The target was the recombinase domain-containing protein of Desulfobacteraceae bacterium IS3.

Target sequence: MTEKRTDILLDDIKNNLLKIKEYRDMGIPVRKLREYTLPIKNDLKEWILDQRSQNISYQKIEAKLHQEGVLTLSGKRKWDSRTICKIEKGKVLK

Starting minibinder sequence: PSLEEVGIRTMQLVFALSRGEPVSEERAREVERLLEEGIRDNPGERENFRRLLRIVREVLRELS

All structures and binding outcomes below were predicted in silico, and none was measured.

Val14→Arg + Leu35→Ala was examined in the starting binder. Predicted binding was greatly enhanced, and the variant became the running best. Val14, on the binder's first helix, had packed against target Lys19. Arg14 kept this contact despite the like charge and added a salt bridge to target Glu22. Binder Thr10 and the Met11 backbone gained hydrogen bonds to target Tyr23, while binder Glu4 lost its salt bridge to target Lys32 and binder Gln12 largely let go of target Tyr36. Position 35, on the second helix, made no stable contact in either form, so Arg14 was the likelier source of the gain.

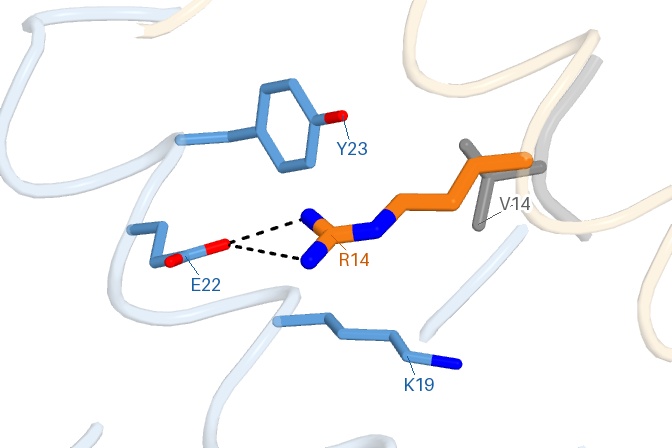
Binder Val14→Arg beside target Lys19, Glu22 and Tyr23, with the old side chain in gray, the new one in orange and target residues in blue. Dashes in these pictures mark polar contacts in a single prediction; the text goes by what most predictions agree on, which may be fewer bonds.

The predicted outcome of Glu4→Arg + Ser18→Lys for engagement of the target was a large loss, and the pair was dropped. On the first helix, Glu4 had packed against target Pro29 and Ser18 had grazed target Lys19. The variant could not be placed reliably. Both substitutions brought positive charge toward a lysine-bearing surface, so repulsion was a possible cause.

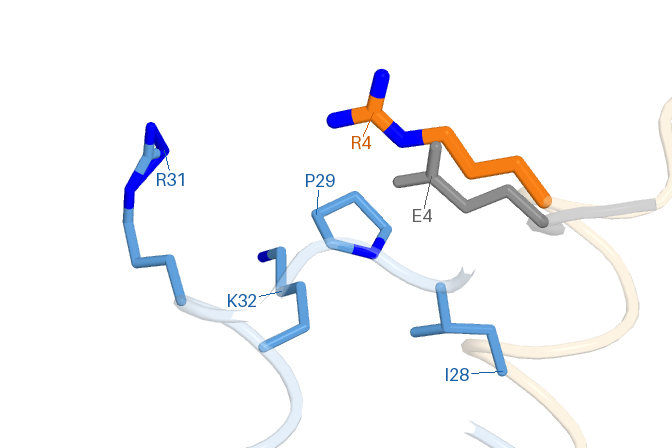
Binder Glu4→Arg with target Ile28, Pro29, Arg31 and Lys32.

Engineered into the running best, Gln12→Met + Asn48→Asp loosened modelled binding markedly and was not kept. Met12 packed against target Tyr36, which Gln12 had only brushed. Asp48, on the third helix, lay against target Met26 as Asn48 had. Binder Leu52 gained packing on target Tyr23, but binder Thr10 lost its hydrogen bond to that residue. The lost bond, or a carboxylate placed against a nonpolar methionine, may have outweighed the added packing.

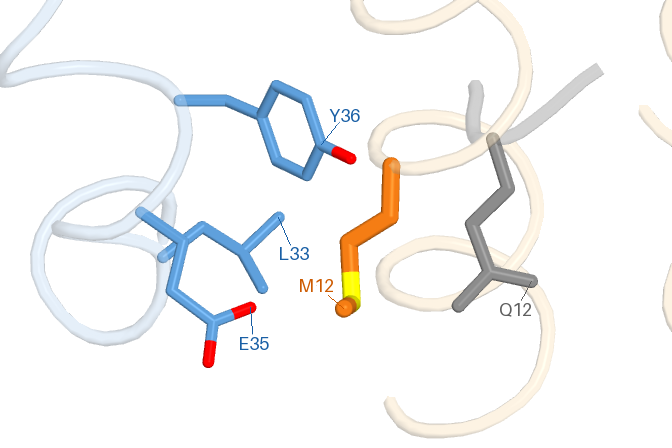
Binder Gln12→Met with target Leu33, Glu35 and Tyr36.

With Leu3→Trp + Arg14→Met, the modelled complex seemed far more loosely bound, and the running best stood. No dependable pose emerged. Methionine could not reproduce the salt bridge from Arg14 to target Glu22, and tryptophan added bulk near the start of the first helix, where Leu3 had just reached target Met26. Either could have been responsible.

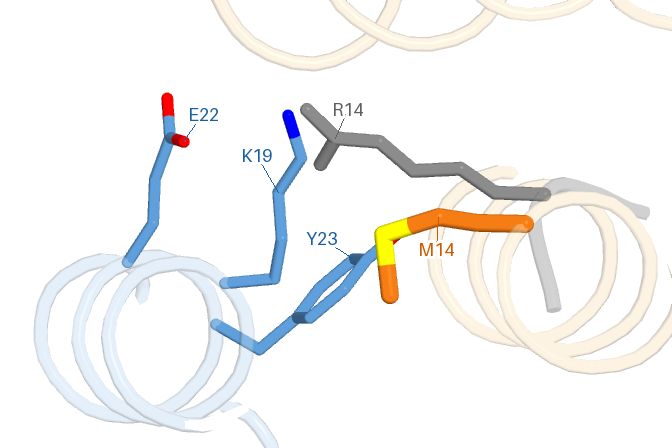
Binder Arg14→Met with target Lys19, Glu22 and Tyr23.

Arg9→Leu + Gln12→Glu was examined next. Predicted binding was enhanced, and both substitutions entered the running best. Binder position 9 had no persistent target contact before or after, and Glu12 skimmed target Tyr36 much as Gln12 had. The contacts did not explain the gain, although a more negative binder might suit the lysines on this face of the target.

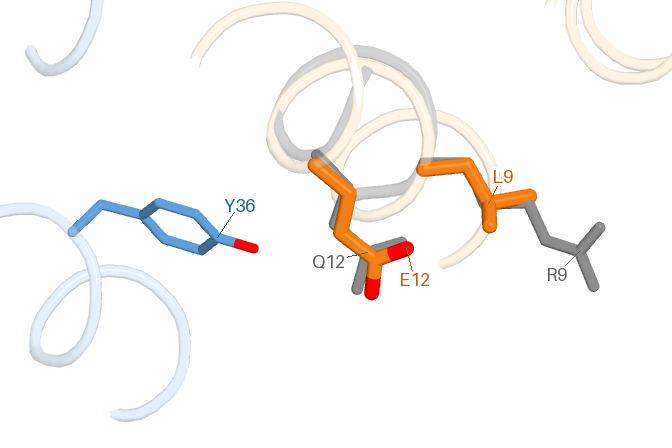
Binder Gln12→Glu and Arg9→Leu with target Tyr36.

For Glu12→Asn + Arg19→Leu, the computed outcome was a large loss of engagement, and neither was retained. Asn12 packed against and hydrogen-bonded to target Tyr36, and binder Met11 gained contact with target Ile20. Binder position 19, on the first helix, had no stable target contact in either form. The added contacts left the loss unexplained, and showed that closer contact with target Tyr36 from position 12 did not guarantee a better prediction.

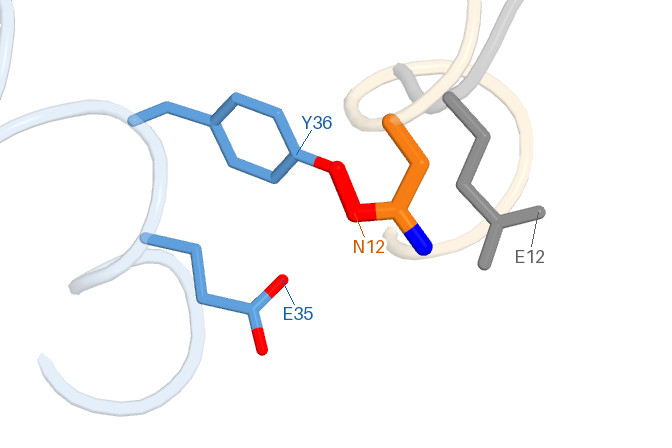
Binder Glu12→Asn with target Glu35 and Tyr36.

Introduced into the running best, Leu3→Trp + Arg14→Ile sharply weakened predicted binding and was discarded. The binder's position became uncertain. Leu3 had lightly touched target Met26 and Ile28, while Arg14 had packed against target Lys19 and Tyr23 and paired with Glu22. A short, branched isoleucine offered neither the reach nor the charge of arginine, but Trp3 was again present and could also have contributed.

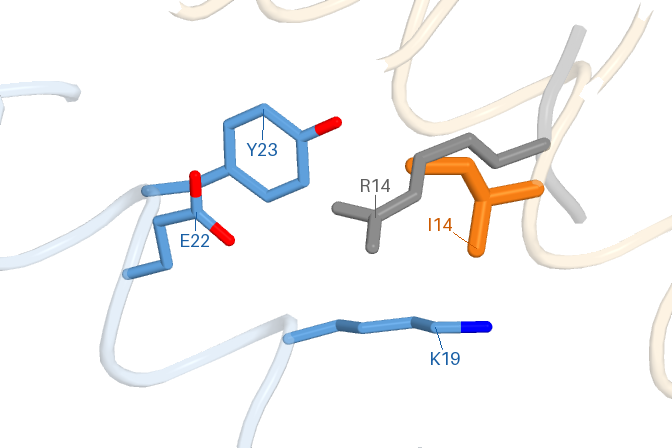
Binder Arg14→Ile with target Lys19, Glu22 and Tyr23.

With Glu12→Ala + Arg51→Phe, the predicted complex seemed more loosely bound, so the running best was unchanged. Ala12 remained at the fringe of target Tyr36. On the third helix, Phe51 kept the contact that Arg51 had made with target Met26 and extended it to target Glu22, while binder Asn48 lost its packing on Met26. Replacing a positive side chain with a nonpolar ring beside a glutamate may have been unfavorable, as may removing the charge at position 12.

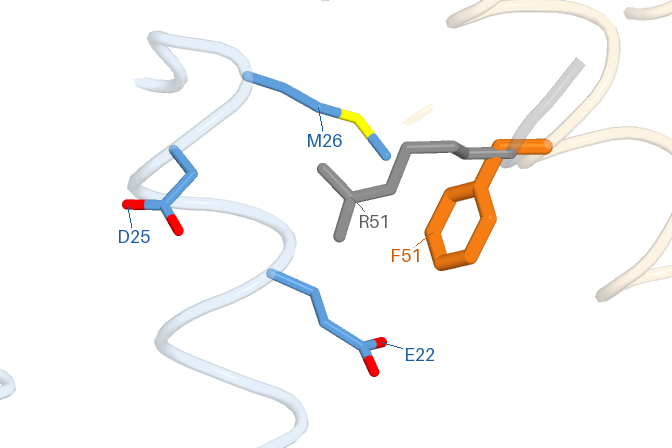
Binder Arg51→Phe with target Glu22, Asp25 and Met26.

Arg14→His + Phe15→Leu was then examined. Predicted binding was greatly diminished, and the variant was set aside. His14 still packed against target Lys19 and Tyr23 and hydrogen-bonded to target Asn16 and Tyr23, but made no salt bridge to Glu22. Phe15, on the first helix, had spanned target Asn16, Lys19, Ile20 and Tyr36, whereas Leu15 held only Tyr36. Binder Thr10 also lost its hydrogen bond to target Tyr23. New contacts from binder Glu12 to target Tyr36 and from binder Arg19 to target Pro39 apparently did not compensate.

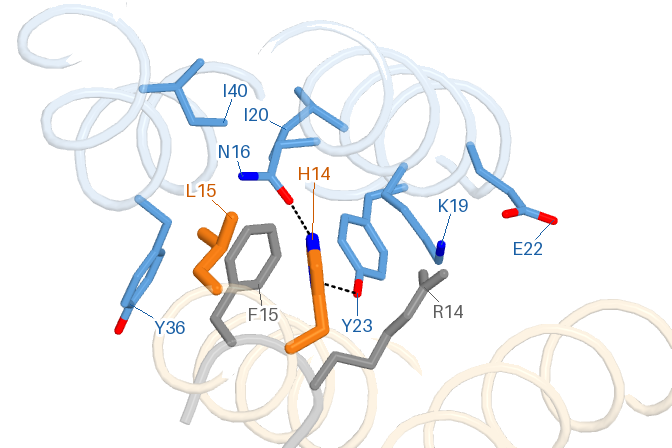
Binder Phe15→Leu and Arg14→His with target Asn16, Lys19, Ile20, Glu22, Tyr23, Tyr36 and Ile40.

The modelled result of Arg14→Lys + Asn48→Ser was a large loss of engagement, and the pair was not adopted. No reliable binding arrangement was found. Lysine preserved the charge at position 14 but lacked the flat guanidinium group of arginine, which can pair with a carboxylate while lying against a ring such as target Tyr23. Charge alone may therefore have been insufficient, although the smaller Ser48 could also have weakened packing on target Met26.

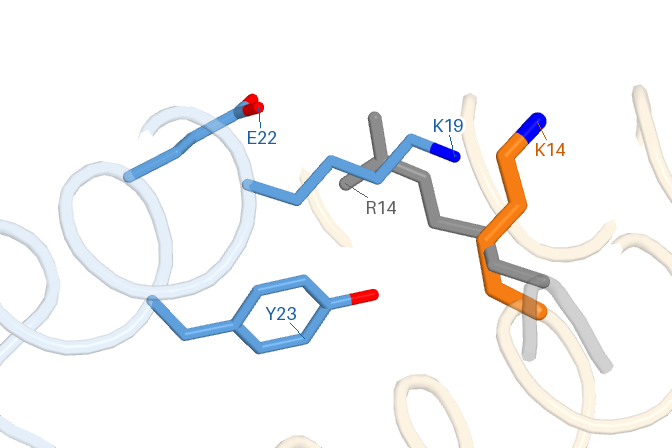
Binder Arg14→Lys with target Lys19, Glu22 and Tyr23.

Built into the running best, Glu4→Gly + Ile55→Glu loosened predicted binding substantially and was dropped. Glu4 had packed against target Ile28, Pro29 and Lys32, while Gly4 only grazed Ile28. On the third helix, Ile55 had lightly touched target Glu22, Tyr23 and Met26. Glu55 formed a salt bridge with target Lys19 and a hydrogen bond with Tyr23, but sat close to the like-charged Glu22.

Binder Ile8 gained contact with target Ile28, and binder Met11 and Glu12 with target Lys32. However, the binder lost the Arg14 salt bridge to target Glu22, the Thr10 hydrogen bond to target Tyr23 and the Phe15 packing on target Lys19. The new carboxylate may have disrupted a more valuable polar network, and glycine may have destabilized the first helix.

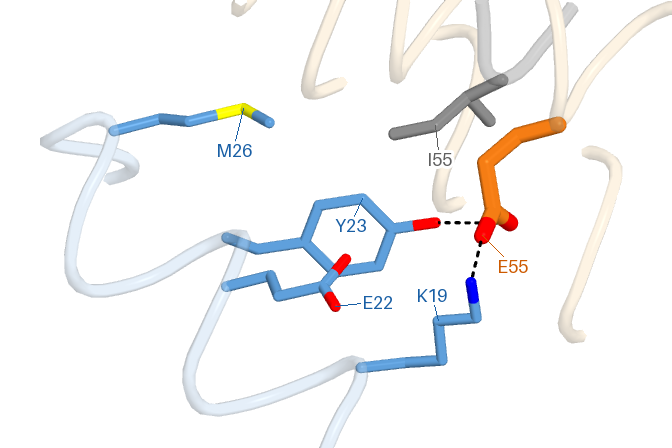
Binder Ile55→Glu with target Lys19, Glu22, Tyr23 and Met26.

With Thr10→Asn + Asn48→Phe, the modelled complex seemed more tightly bound, and this variant became the running best. Asn10, on the first helix, kept the hydrogen bond to target Tyr23 and also packed against it. Phe48 covered target Asp25 as well as Met26, and binder Ile8 gained contact with target Ile28. An aromatic ring is a good partner for methionine, but both substitutions broadened existing contacts and their contributions could not be separated.

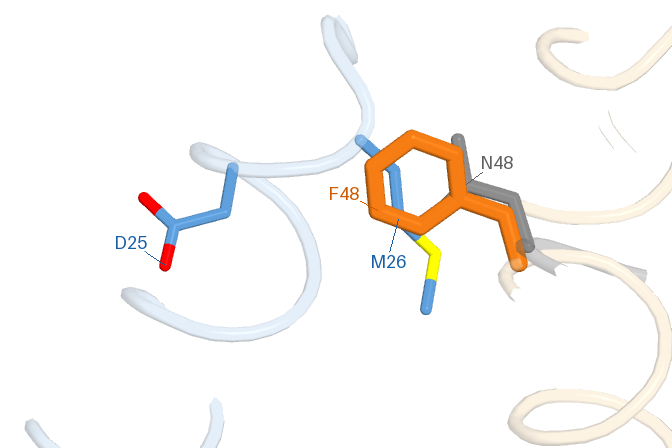
Binder Asn48→Phe with target Asp25 and Met26.

Ile8→Lys + Asn10→Ser was examined in this background. Predicted binding was strongly diminished, and neither was carried forward. Ile8, on the first helix, had packed against target Ile28 and Lys32, whereas Lys8 made only glancing contact with Lys32, possibly because the charges repelled. Ser10 still hydrogen-bonded to target Tyr23 but no longer packed against it, and binder Arg14 lost the hydrogen bond it had by then formed with that tyrosine.

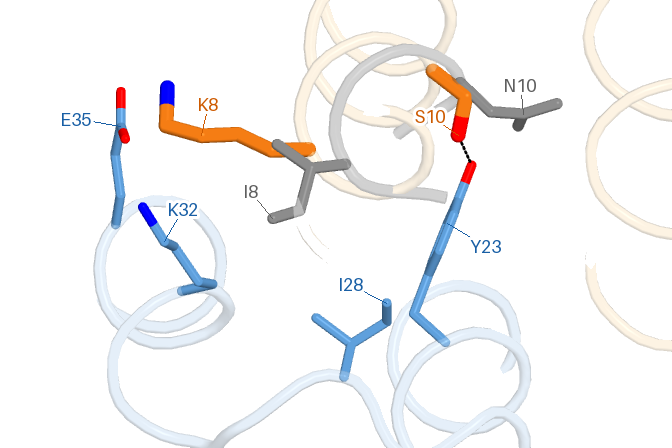
Binder Ile8→Lys and Asn10→Ser with target Tyr23, Ile28, Lys32 and Glu35.

The predicted effect of Glu12→Gln + Arg14→Ser on engagement was a large loss, leaving the running best in place. Gln12 stayed in marginal contact with target Tyr36. Ser14 hydrogen-bonded to target Lys19 but gave up the packing, the salt bridge to target Glu22 and the hydrogen bond to target Tyr23. These losses were the likelier cause, even though serine removed the like charge beside Lys19.

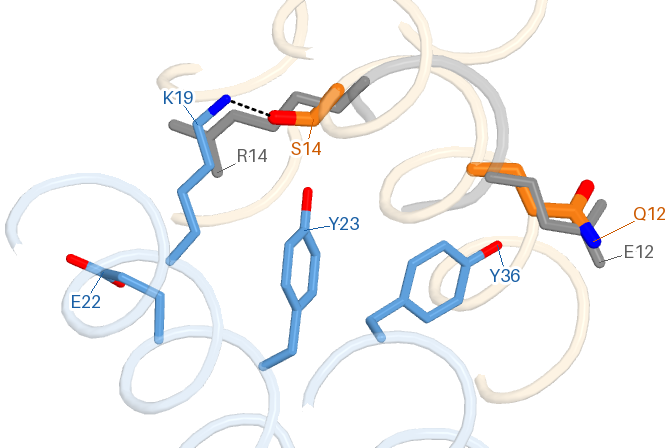
Binder Arg14→Ser and Glu12→Gln with target Lys19, Glu22, Tyr23 and Tyr36.

Placed in the running best, Glu4→Gln + Phe15→His greatly weakened computed binding and was not retained. The pose could not be established. Glu4 had packed against target Pro29, and glutamine kept its size but removed its charge. Histidine, smaller and more polar than phenylalanine, was probably a poorer match for the nonpolar surface of target Ile20 and Tyr36.

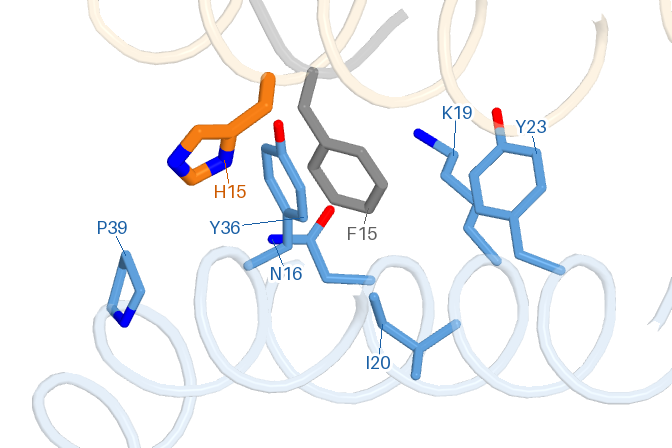
Binder Phe15→His with target Asn16, Lys19, Ile20, Tyr23, Tyr36 and Pro39.

With Leu3→Met + Phe15→Leu, the predicted complex seemed much more loosely bound, and the pair was discarded. Again there was no trustworthy pose. Leu3 had been peripheral, just reaching target Met26 and Ile28, whereas Phe15 had spanned the patch from target Asn16 to Tyr36. Loss of the ring was thus the more plausible cause, suggesting that hydrophobicity alone was not enough at position 15.

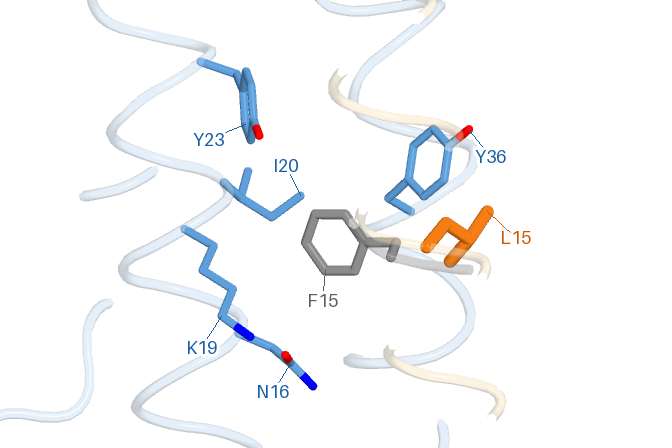
Binder Phe15→Leu, with the variant laid onto the earlier design's pose, beside target Asn16, Lys19, Ile20, Tyr23 and Tyr36.

Gly7→Glu + Glu12→Trp was also examined. Predicted binding was severely diminished, and the running best was kept. The variant had no well-defined placement. Gly7, on the first helix, had lain just within reach of target Tyr23 and Ile28, where a side chain may have had little room. The bulk of Trp12 near target Tyr36 could also have interfered.

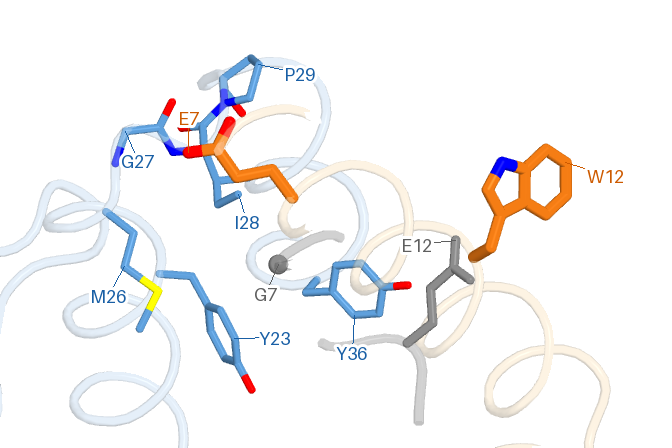
Binder Glu12→Trp and Gly7→Glu, with the variant laid onto the earlier design's pose, beside target Tyr23, Met26, Gly27, Ile28, Pro29 and Tyr36.

The computed outcome of Gly7→Leu + Phe15→Leu was a large loss of engagement, and the variant was not adopted. The binder shifted to a different pose, in which neither leucine made stable target contact. Binder Arg14 lost its hydrogen bond to target Tyr23, and binder Leu52 its packing on target Met26. Crowding at position 7, loss of the ring at position 15, or both may have displaced the first helix.

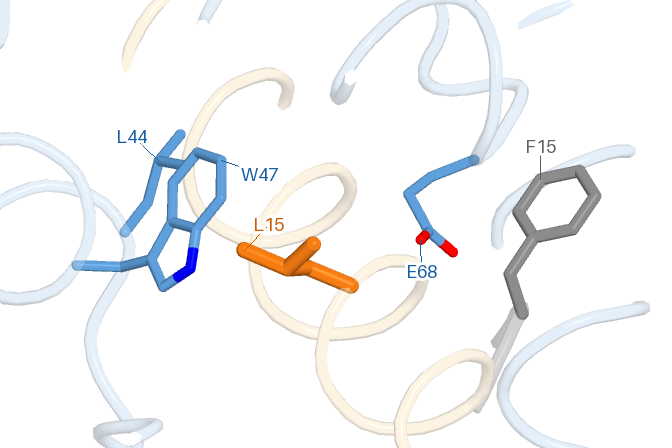
Binder Phe15→Leu, with the old binder laid onto the new pose, beside target Leu44, Trp47 and Glu68.

The best design overall carried Arg9→Leu + Thr10→Asn + Gln12→Glu + Val14→Arg + Leu35→Ala + Asn48→Phe. It was predicted to bind far better than the starting design, with a confidently modelled interface.

Final binder sequence: PSLEEVGILNMELRFALSRGEPVSEERAREVERLAEEGIRDNPGEREFFRRLLRIVREVLRELS

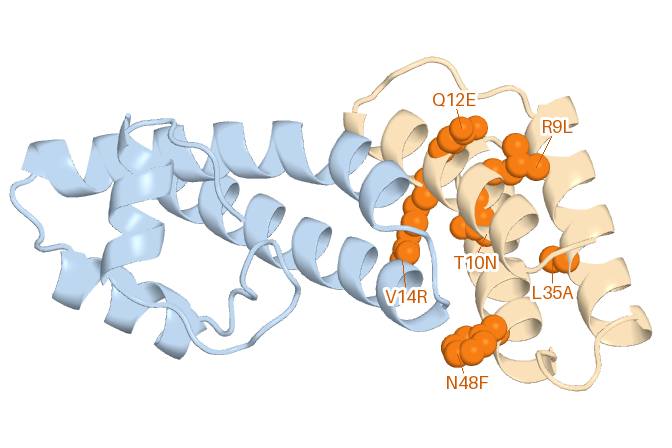
The whole final complex, with the target in pale blue, the binder in pale orange and side chains that differ from the start as orange spheres.

Because substitutions were always paired, preferences at single positions remained inferences. The predictions favored an interface carried mainly by the binder's first helix. At position 14 they favored arginine, reaching target Glu22 and Tyr23, and at position 15 phenylalanine, covering target Asn16, Lys19, Ile20 and Tyr36. Every variant that replaced either residue fared far worse. Binder Met11 supplied nonpolar packing against target Tyr23, Lys32, Leu33 and Tyr36, and binder Ile8 against target Ile28 and Lys32. Position 10 appeared to suit a polar side chain that both bonded to and packed against target Tyr23, as asparagine did. Glutamate was favored at the edges, at positions 4 and 12. On the third helix, the predictions favored enclosing target Met26 with binder Phe48, Arg51 and Leu52.

Features of the disfavored variants included a side chain in place of binder Gly7, tryptophan at position 3, new positive charge at positions 4, 8 or 18, and a carboxylate at positions 48 or 55. Extra contacts at the periphery did not improve predicted binding when they came at the expense of those around target Glu22 and Tyr23.